# Substitutions in a nanobody against a C40 family peptidase

The target is a C40 family peptidase, or possibly one domain of it: MASAIINTAKSYLNVPYVWGGTSVQGFDCSGFIQYVYGKHGVTLPRVTSDQYNAGTAISKSSLKPGDLVFFETYKPGASHVGIYLGNNQFIHASSGAGKVIISNLTSTYYTEHYIGSRRVLK

The starting binder is a nanobody of 119 residues: QVQLVESGGGLVQAGGSLRLSCAASGITLSTYVMGWYRQAPGKERELVAGINMSGSTAYYADSVKGRFTISRDNAKNTVYLQMNSLKPEDTAVYYCAALREDYPYGLYWGQGTQVTVSS

A model of the two together, with the target as the first chain:
Amino acid sequence: MASAIINTAKSYLNVPYVWGGTSVQGFDCSGFIQYVYGKHGVTLPRVTSDQYNAGTAISKSSLKPGDLVFFETYKPGASHVGIYLGNNQFIHASSGAGKVIISNLTSTYYTEHYIGSRRVLK
Amino acid sequence: QVQLVESGGGLVQAGGSLRLSCAASGITLSTYVMGWYRQAPGKERELVAGINMSGSTAYYADSVKGRFTISRDNAKNTVYLQMNSLKPEDTAVYYCAALREDYPYGLYWGQGTQVTVSS
């Protein structure tokens, strides 16, 4: 399951970021998550803060590929989300980059803003 | 200091058109995704349209698809909302917003412009 989800997520690299986006024409961060997992029969909420309550809480040291990683950015609480790929990498729709990219979870910025992870796969 | 200033609102008959503008100062909009929100009395603010940094891709709420068009002119540091076939239910205060959600993050709102659609 996780490998299939990750392959789907990677197939959308470079898809533009657009606020409100939920399709292959453009994604926002939580729209990307909802779309990718939805293609594999995993229904997740539309909004990042609700996604942060899905599944089981996972510690950073227990992350596996396919887990969701969450950050606190422009507003209080979970406000940005990506899919953990393993090897300290995650894939996400980045408004800073303007598109879906892979970033490092261990970068100073994402380390400072990380707030938690959720496992939504069995 | 960052300012987003909306203009172009007003009173219009149902079926009419308005074009909203949002001019920015103190930030460069070309590095932000942009959106138009609206808030009717007693309701929560809702996203009606979004546009990516280059202007090549847009999002529209179902309630406005085919009637509203978001666009941007990064050289003029301005974003627009063309509103056609207006309905009384489009009556609201319209806000433009600039967002960078992840890195480096920022969220800026305009003060809003009133749109009133009479039947």
């Amino acid at each position: 399951m996780a490998s299939a989800i990750i392959n789907t997520a990677k197939s959308y690299l470079n898809v533009p970021y657009v606020w409100g986006g939920t399709s292959v024409q453009g994604f926002d961060c939580s729209g990307f998550i909802q779309y990718v997992y939805g293609k594999h029969g995993v229904t997740l909420p539309r909004v990042t803060s609700d996604q942060y309550n899905a599944g089981t809480a996972i510690s950073k040291s227990s992350l596996k590929p396919g887990d969701l990683v969450f950050f606190e950015t422009y507003k209080p609480g979970a406000s940005h989300v990506g899919i953990y790929l393993g090897n300290n990498q995650f894939i996400h729709a980045s408004s800073g980059a303007g598109k879906v990219i892979i970033s490092n979870l261990t970068s100073t910025y994402y380390t400072e803003h990380y707030i938690g992870s959720r496992r939504v796969l069995k | 200091q960052v300012q987003l200033v909306e203009s172009g609102g007003g009173l219009v008959q149902a079926g009419g058109s308005l074009r909203l503008s949002c001019a920015a100062s103190g930030i460069t909009l070309s590095t932000y995704v942009m959106g138009w929100y609206r808030q009717a009395p007693g309701k929560e603010r809702e996203l009606v349209a979004g546009i990516n940094m280059s202007g090549s891709t847009a999002y529209y709420a179902d309630s406005v698809k085919g009637r509203f068009t978001i666009s941007r002119d990064n050289a003029k540091n301005t974003v627009y909302l063309q509103m056609n076939s207006l309905k009384p239910e489009d009556t609201a205060v319209y806000y433009c917003a600039a967002l960078r959600e992840d890195y480096p993050y920022g969220l800026y709102w305009g003060q809003g412009t009133q749109v009133t659609v009479s039947s």

Numbering runs sequentially along each chain, without an antibody scheme. All structures and outcomes here come from computation, not from experiment.

The site consists mostly of target loops. The target's Trp19 lies against the binder's Tyr37 and Leu47 in the framework and Ala97 and Leu99 in CDR3, the third binding loop. CDR1 touches the target's Tyr17, CDR2 meets its Gly20 and Gln25, and CDR3 extends across its Tyr74, His80, Ser95 and Tyr109. Every substitution is in the binder.

## Step 1: tyrosine 59 to threonine, leucine 99 to valine, tyrosine 105 to leucine

Changing Tyr59 to threonine, Leu99 to valine and Tyr105 to leucine gives what is probably a far worse binder. Originally, Tyr59 rests on the target's Gly20, Leu99 on its Trp19 and Tyr74, and Tyr105 on its Thr73, Tyr74 and His113. The variant has no reliable placement. Smaller side chains may cover too little surface, but their effects cannot be separated.

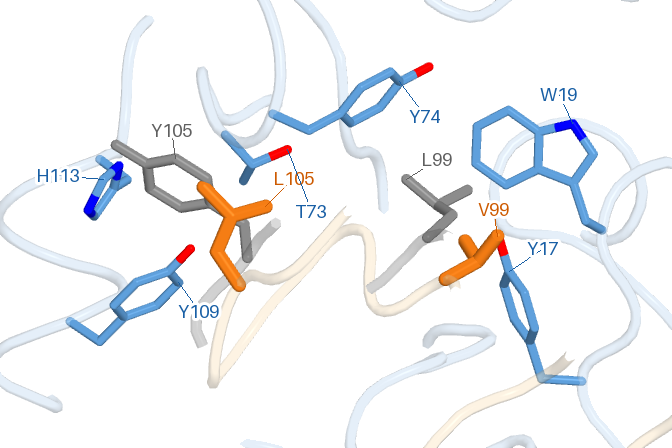
Leucine 99 to valine and tyrosine 105 to leucine near the target's Trp19, Tyr74 and His113, with old side chains gray, new ones orange and target residues blue. Throughout, dashed lines are the polar contacts of just the one model drawn; a bond that most other predictions lack is treated as absent in the text.

## Step 2: tyrosine 103 to glutamate

Tyrosine 103 to glutamate brings a large predicted loss in complex formation. This CDR3 ring leans on the target's Tyr109, whereas the variant finds no convincing pose. Another negative charge may be unwelcome beside the binder's Glu101 and Asp102 and near the target's Glu112.

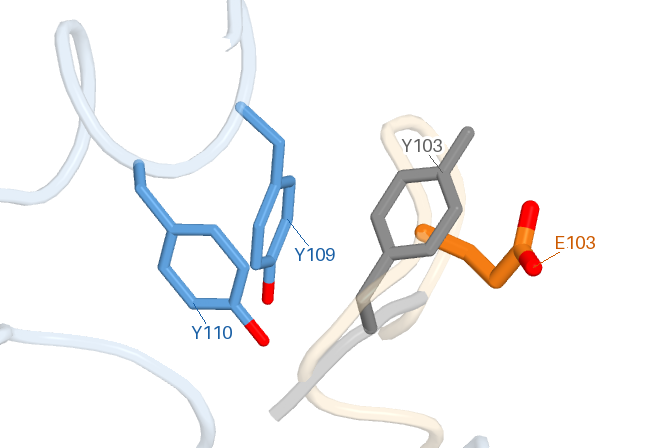
Tyrosine 103 to glutamate, with the target's Tyr109 and Tyr110.

## Step 3: isoleucine 51 to tyrosine

As a variant of the starting design, isoleucine 51 to tyrosine is predicted to bind much more weakly. Ile51 in CDR2 only grazes the target's Val18, so lost contact hardly explains why the pose becomes uncertain. The larger ring may disturb the nanobody's own packing.

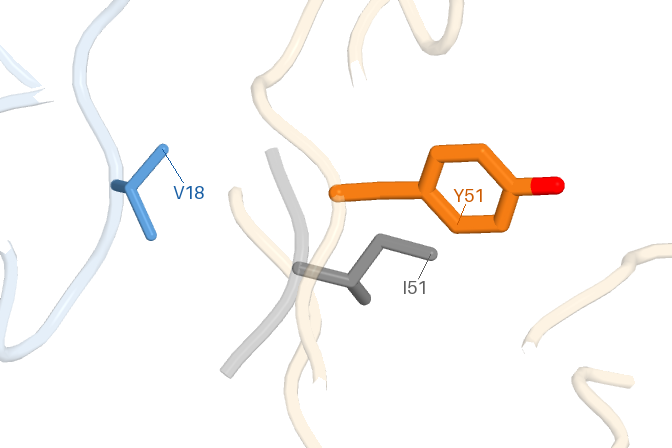
Isoleucine 51 to tyrosine, with the target's Val18.

## Step 4: threonine 57 to proline

Threonine 57 to proline probably makes a much poorer binder, with no dependable pose. Thr57 in CDR2 hydrogen-bonds to the backbone of the target's Gln25. Proline cannot donate such a bond and restricts the main chain, which may distort CDR2.

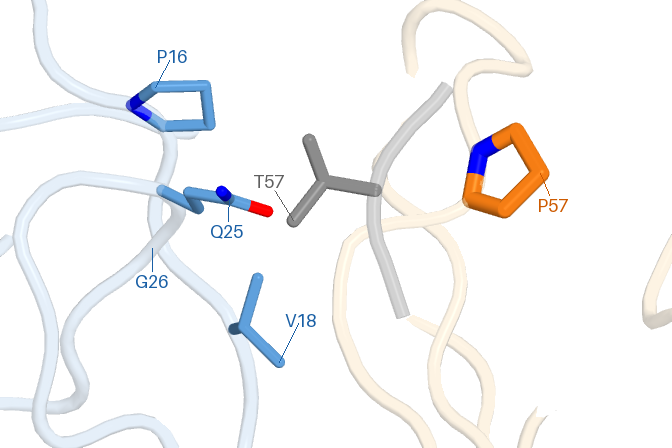
Threonine 57 to proline, with the target's Pro16 and Gln25.

## Step 5: glycine 50 to glutamate, threonine 57 to serine, tyrosine 59 to serine

For Gly50 to glutamate with Thr57 and Tyr59 to serine, the computed consequence is a large loss. Gly50 sits close to the target's Val18 and Trp19, where a charged side chain may not fit, and the serines offer less surface toward its Gln25 and Gly20. No clear complex emerges, and any of these CDR2 changes could be responsible.

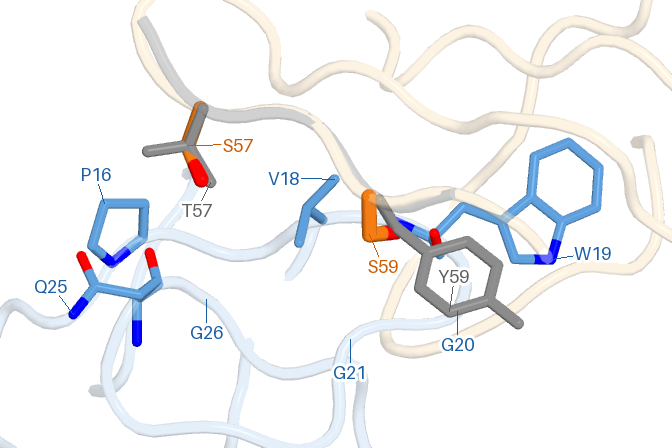
Threonine 57 and tyrosine 59 to serine, superposed near the target's Gly20 and Gln25.

## Step 6: alanine 97 to asparagine

Compared with the starting design, alanine 97 to asparagine is predicted to bind more weakly. Where alanine packs against the target's Trp19, asparagine hydrogen-bonds to it. However, the binder's Tyr37 loses both its hydrogen bond and its packing with that ring. The new bond seems to displace a more useful arrangement.

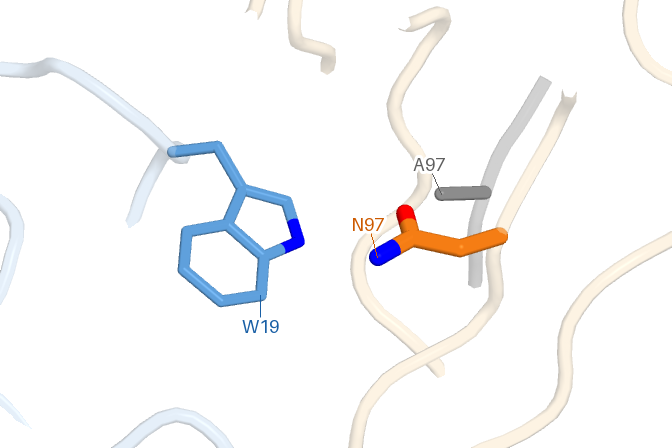
Alanine 97 to asparagine, with the target's Trp19.

## Step 7: threonine 57 to histidine, tyrosine 59 to histidine, aspartate 102 to glycine

Changing Thr57 and Tyr59 to histidine and Asp102 to glycine probably yields a far better binder. His57 trades threonine's hydrogen bond for packing on the target's Pro16 and Gln25. His59 keeps the contact with the target's Gly20, hydrogen-bonds to its backbone and reaches Gly21. Histidine's flat, polar ring plausibly suits this exposed backbone.

Gly102 retains a backbone hydrogen bond to the target's Tyr109 but gives up aspartate's bonds to its Ser94, Ser95, Gly96 and Tyr110. Those bonds may not have repaid the cost of burying a charge, although no substitution can be credited individually. All three are carried forward in the best design so far.

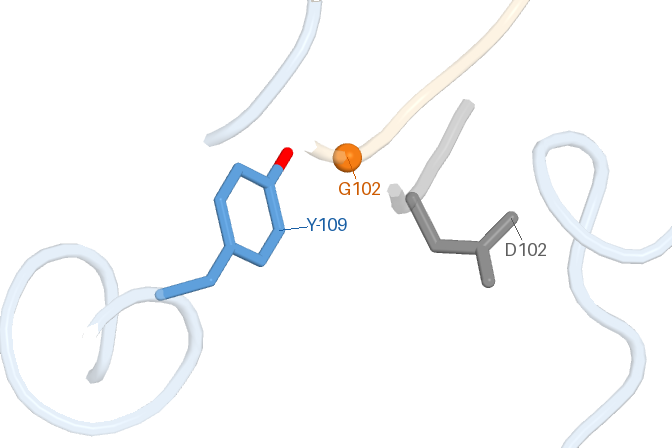
Aspartate 102 to glycine, superposed beside the target's Tyr109.

## Step 8: alanine 97 to tryptophan

Alanine 97 to tryptophan causes a large computed loss. The new ring still packs on the target's Trp19, but the binder's Leu107 loses its contact there. Together with the asparagine result, this suggests that position 97 must stay small to leave room for its neighbours.

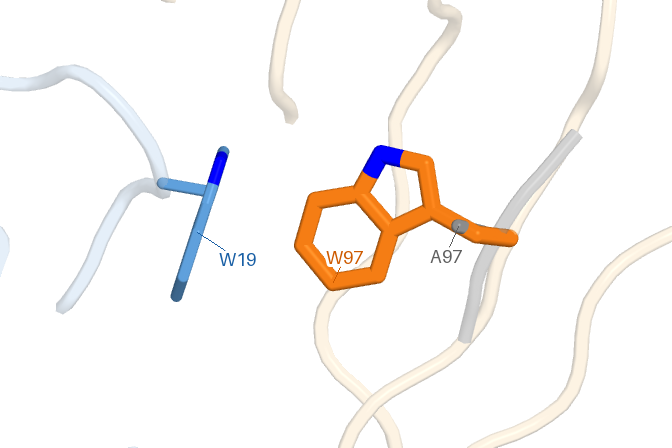
Alanine 97 to tryptophan, with the target's Trp19.

## Step 9: leucine 99 to asparagine

Relative to the best design so far, leucine 99 to asparagine is predicted to bind far more weakly. Leucine lies against the target's Trp19, Tyr74 and Ser95, while the variant cannot be placed reliably. A polar amide is presumably a poor replacement for hydrocarbon between aromatic rings.

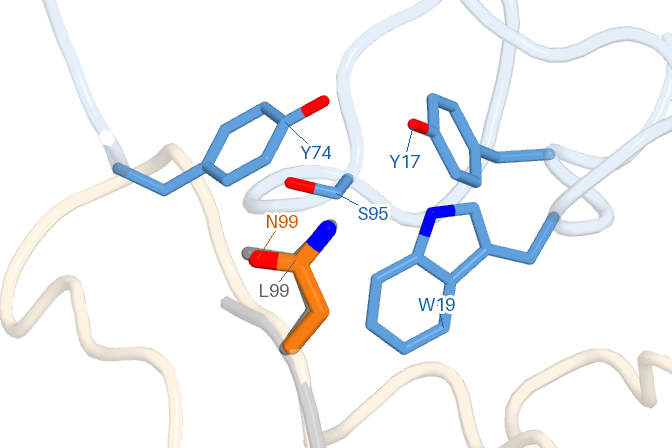
Leucine 99 to asparagine, superposed among the target's Tyr17, Trp19, Tyr74 and Ser95.

## Step 10: valine 33 to asparagine, leucine 99 to glutamine, tyrosine 103 to arginine

Changing Val33 to asparagine, Leu99 to glutamine and Tyr103 to arginine probably gives a much worse binder. Asn33 in CDR1 stays on the target's Tyr17 and adds a hydrogen bond to its Ser95 backbone. Gln99 hydrogen-bonds to both residues, and Arg103 forms a salt bridge with the target's Glu112. Meanwhile, CDR2 loses packing on the target's Pro16, Gln25 and Gly98. The polar gains apparently fail to offset this and the cost of shedding water.

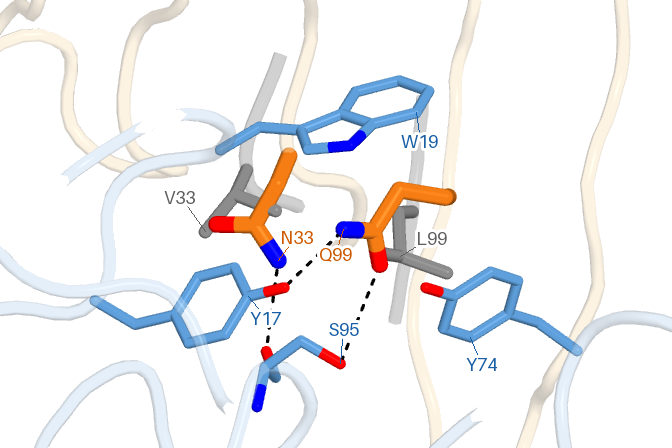
Valine 33 to asparagine and leucine 99 to glutamine, with the target's Tyr17, Trp19, Tyr74 and Ser95.

## Step 11: glycine 102 to valine

For glycine 102 to valine, the predicted consequence is a large loss. Valine touches the target's His80, but the backbone hydrogen bond to its Tyr109 disappears. Both aspartate and glycine make that bond, so valine's branched side chain may force a less suitable loop shape.

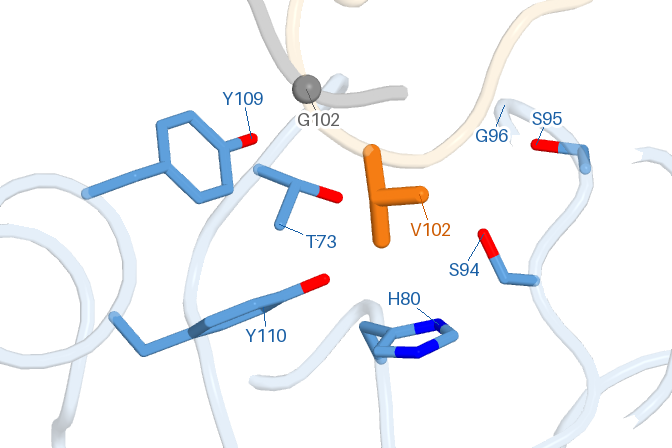
Glycine 102 to valine, with the target's His80, Ser95 and Tyr109.

## Step 12: methionine 53 to tyrosine, glutamate 101 to histidine, tyrosine 105 to methionine

The variant with Met53 to tyrosine, Glu101 to histidine and Tyr105 to methionine is expected to bind much more weakly, and its pose is unresolved. Beforehand, Met53 rests on the target's Gly98, Glu101 hydrogen-bonds to its His80 and Ser95, and Tyr105 no longer has a stable contact. Losing the carboxylate is a plausible cause, but is not tested alone.

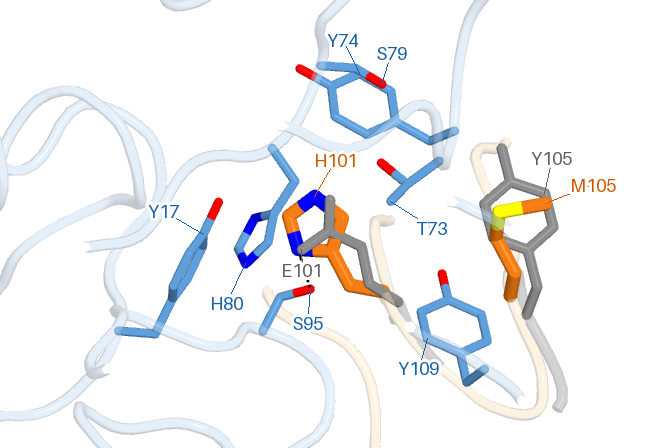
Glutamate 101 to histidine and tyrosine 105 to methionine, with the target's Tyr74, His80 and Ser95.

## Step 13: glycine 35 to serine, tyrosine 105 to glycine, leucine 107 to arginine

Changing Gly35 to serine, Tyr105 to glycine and Leu107 to arginine probably makes a far worse binder, with no settled pose. Gly35 skims the target's Trp19, and Leu107 packs on its Trp19 and Tyr74. Serine may crowd this patch, arginine brings charge to it, and glycine may loosen CDR3.

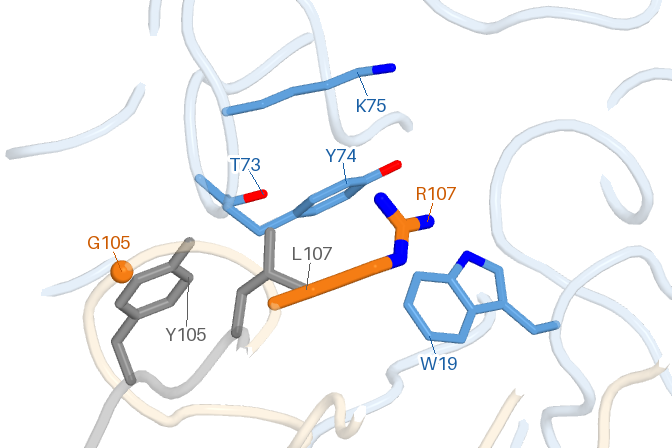
Tyrosine 105 to glycine and leucine 107 to arginine, superposed near the target's Trp19 and Tyr74.

## Step 14: tyrosine 103 to serine

Tyrosine 103 to serine makes essentially no difference to predicted complex formation and is not kept. In this background, either residue only brushes the target's Tyr109. The ring appears dispensable, which hints that glutamate's earlier penalty came from charge, though that was in the starting design.

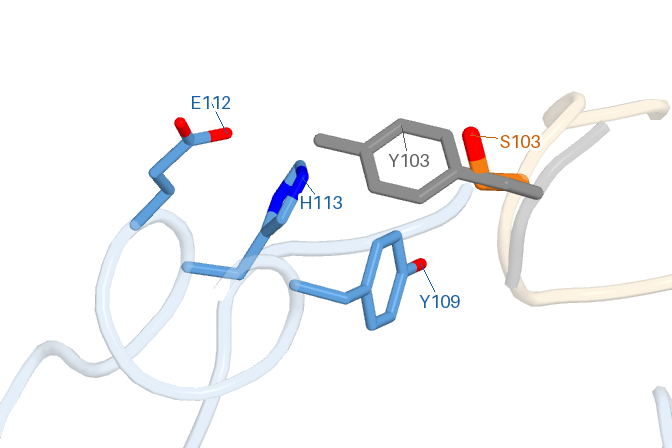
Tyrosine 103 to serine, with the target's Tyr109, Glu112 and His113.

## Step 15: arginine 100 to glutamine

Against the best design so far, arginine 100 to glutamine is a weaker predicted binder. Arginine in CDR3 lightly touches the target's Ser95 and Gly96, and glutamine only Ser95. Such faint contacts do not explain the decline.

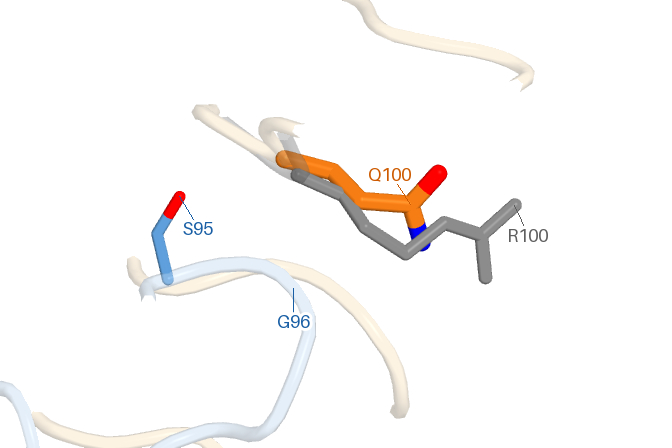
Arginine 100 to glutamine, with the target's Ser95 and Gly96.

## Step 16: alanine 98 to proline

Alanine 98 to proline probably gives a much poorer binder, without a trustworthy pose. Ala98 has only marginal contact with the target's Trp19. Proline may instead disrupt the base of CDR3, misplacing the binder's Ala97 and Leu99.

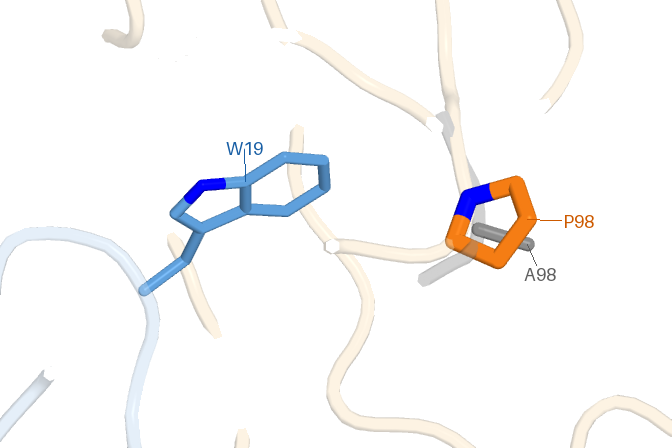
Alanine 98 to proline, superposed beside the target's Trp19.

## Step 17: tyrosine 105 to glutamine

Tyrosine 105 to glutamine brings a predicted gain and is carried forward. Neither side chain holds a lasting contact with the target. Elsewhere, the binder's Val33 gains packing on the target's Ser95, and the backbone of the binder's Glu101 hydrogen-bonds to that of the target's Gly96. The benefit seems indirect, perhaps because a flexible, polar residue lets CDR3 settle.

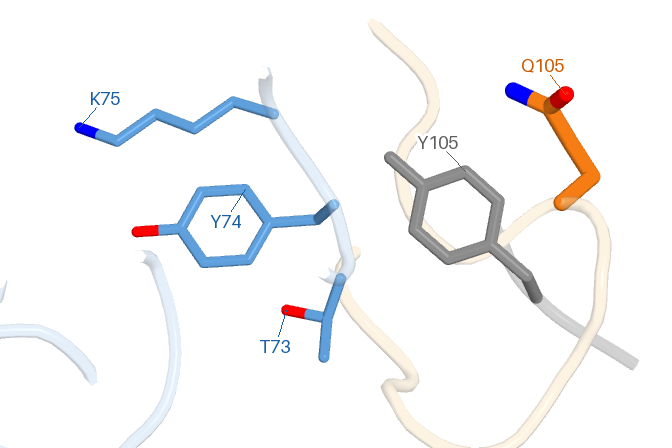
Tyrosine 105 to glutamine, with the target's Thr73, Tyr74 and Lys75.

## Step 18: histidine 59 to tyrosine, leucine 99 to aspartate, leucine 107 to methionine

With His59 to tyrosine, Leu99 to aspartate and Leu107 to methionine, the design is predicted to bind far more weakly and has no credible pose. The changes replace the histidine bonded to the target's Gly20 and both leucines on its Trp19 and Tyr74. Charge at position 99 is a likely culprit, given the asparagine result, but is not isolated.

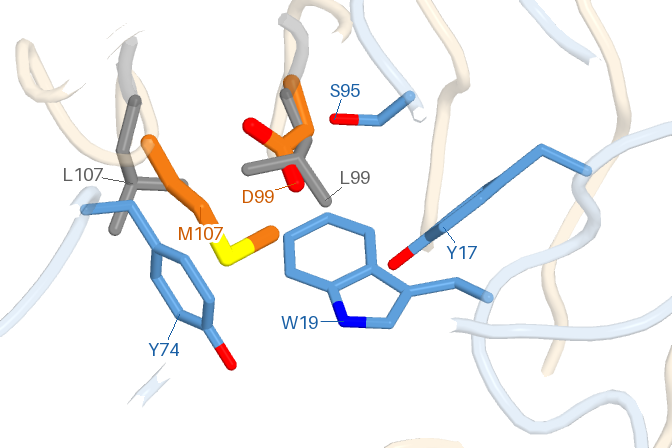
Leucine 99 to aspartate and leucine 107 to methionine, superposed near the target's Trp19 and Tyr74.

## What this target wants from a binder

The best design overall comes from step 17 and differs from the start by His57, His59, Gly102 and Gln105. Its interface is modelled with confidence, and it is predicted to bind far better than the starting nanobody.

The final sequence is: QVQLVESGGGLVQAGGSLRLSCAASGITLSTYVMGWYRQAPGKERELVAGINMSGSHAHYADSVKGRFTISRDNAKNTVYLQMNSLKPEDTAVYYCAALREGYPQGLYWGQGTQVTVSS

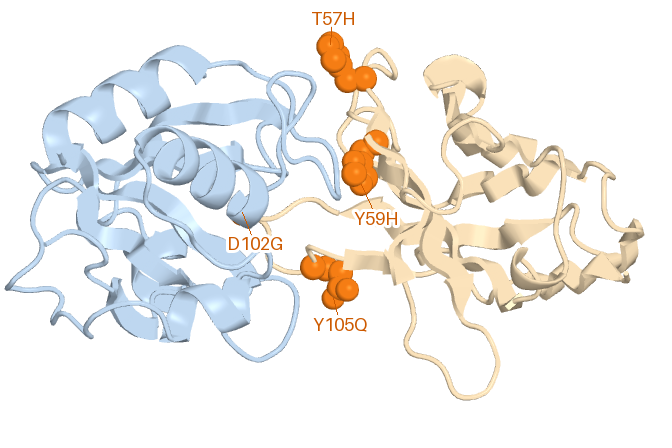
The final complex, with the target pale blue, the binder pale orange and side chains that differ from the start as orange spheres.

The predictions favor a close, largely nonpolar fit around the target's Tyr17, Trp19 and Tyr74. The binder supplies this through Val33, Tyr37, Leu47, a small Ala97, and Leu99 and Leu107. Polar contacts lie beside that patch: the binder's Glu101 hydrogen-bonds to the target's Thr73, His80 and Ser95, and its Gly102 backbone to the target's Tyr109. Histidines at binder positions 57 and 59, favored as a set with Gly102, cover the target's Pro16, Gly20, Gly21 and Gln25. Position 105 does well with glutamine, 103 tolerates serine, and 100 prefers arginine to glutamine.

The predictions argue against larger residues at 97, polar residues at 99, valine at 102, glutamate at 103, tyrosine at 51 and proline at 57 or 98. Above all, they favor preserving the packing around the target's Trp19 over adding hydrogen bonds at its expense.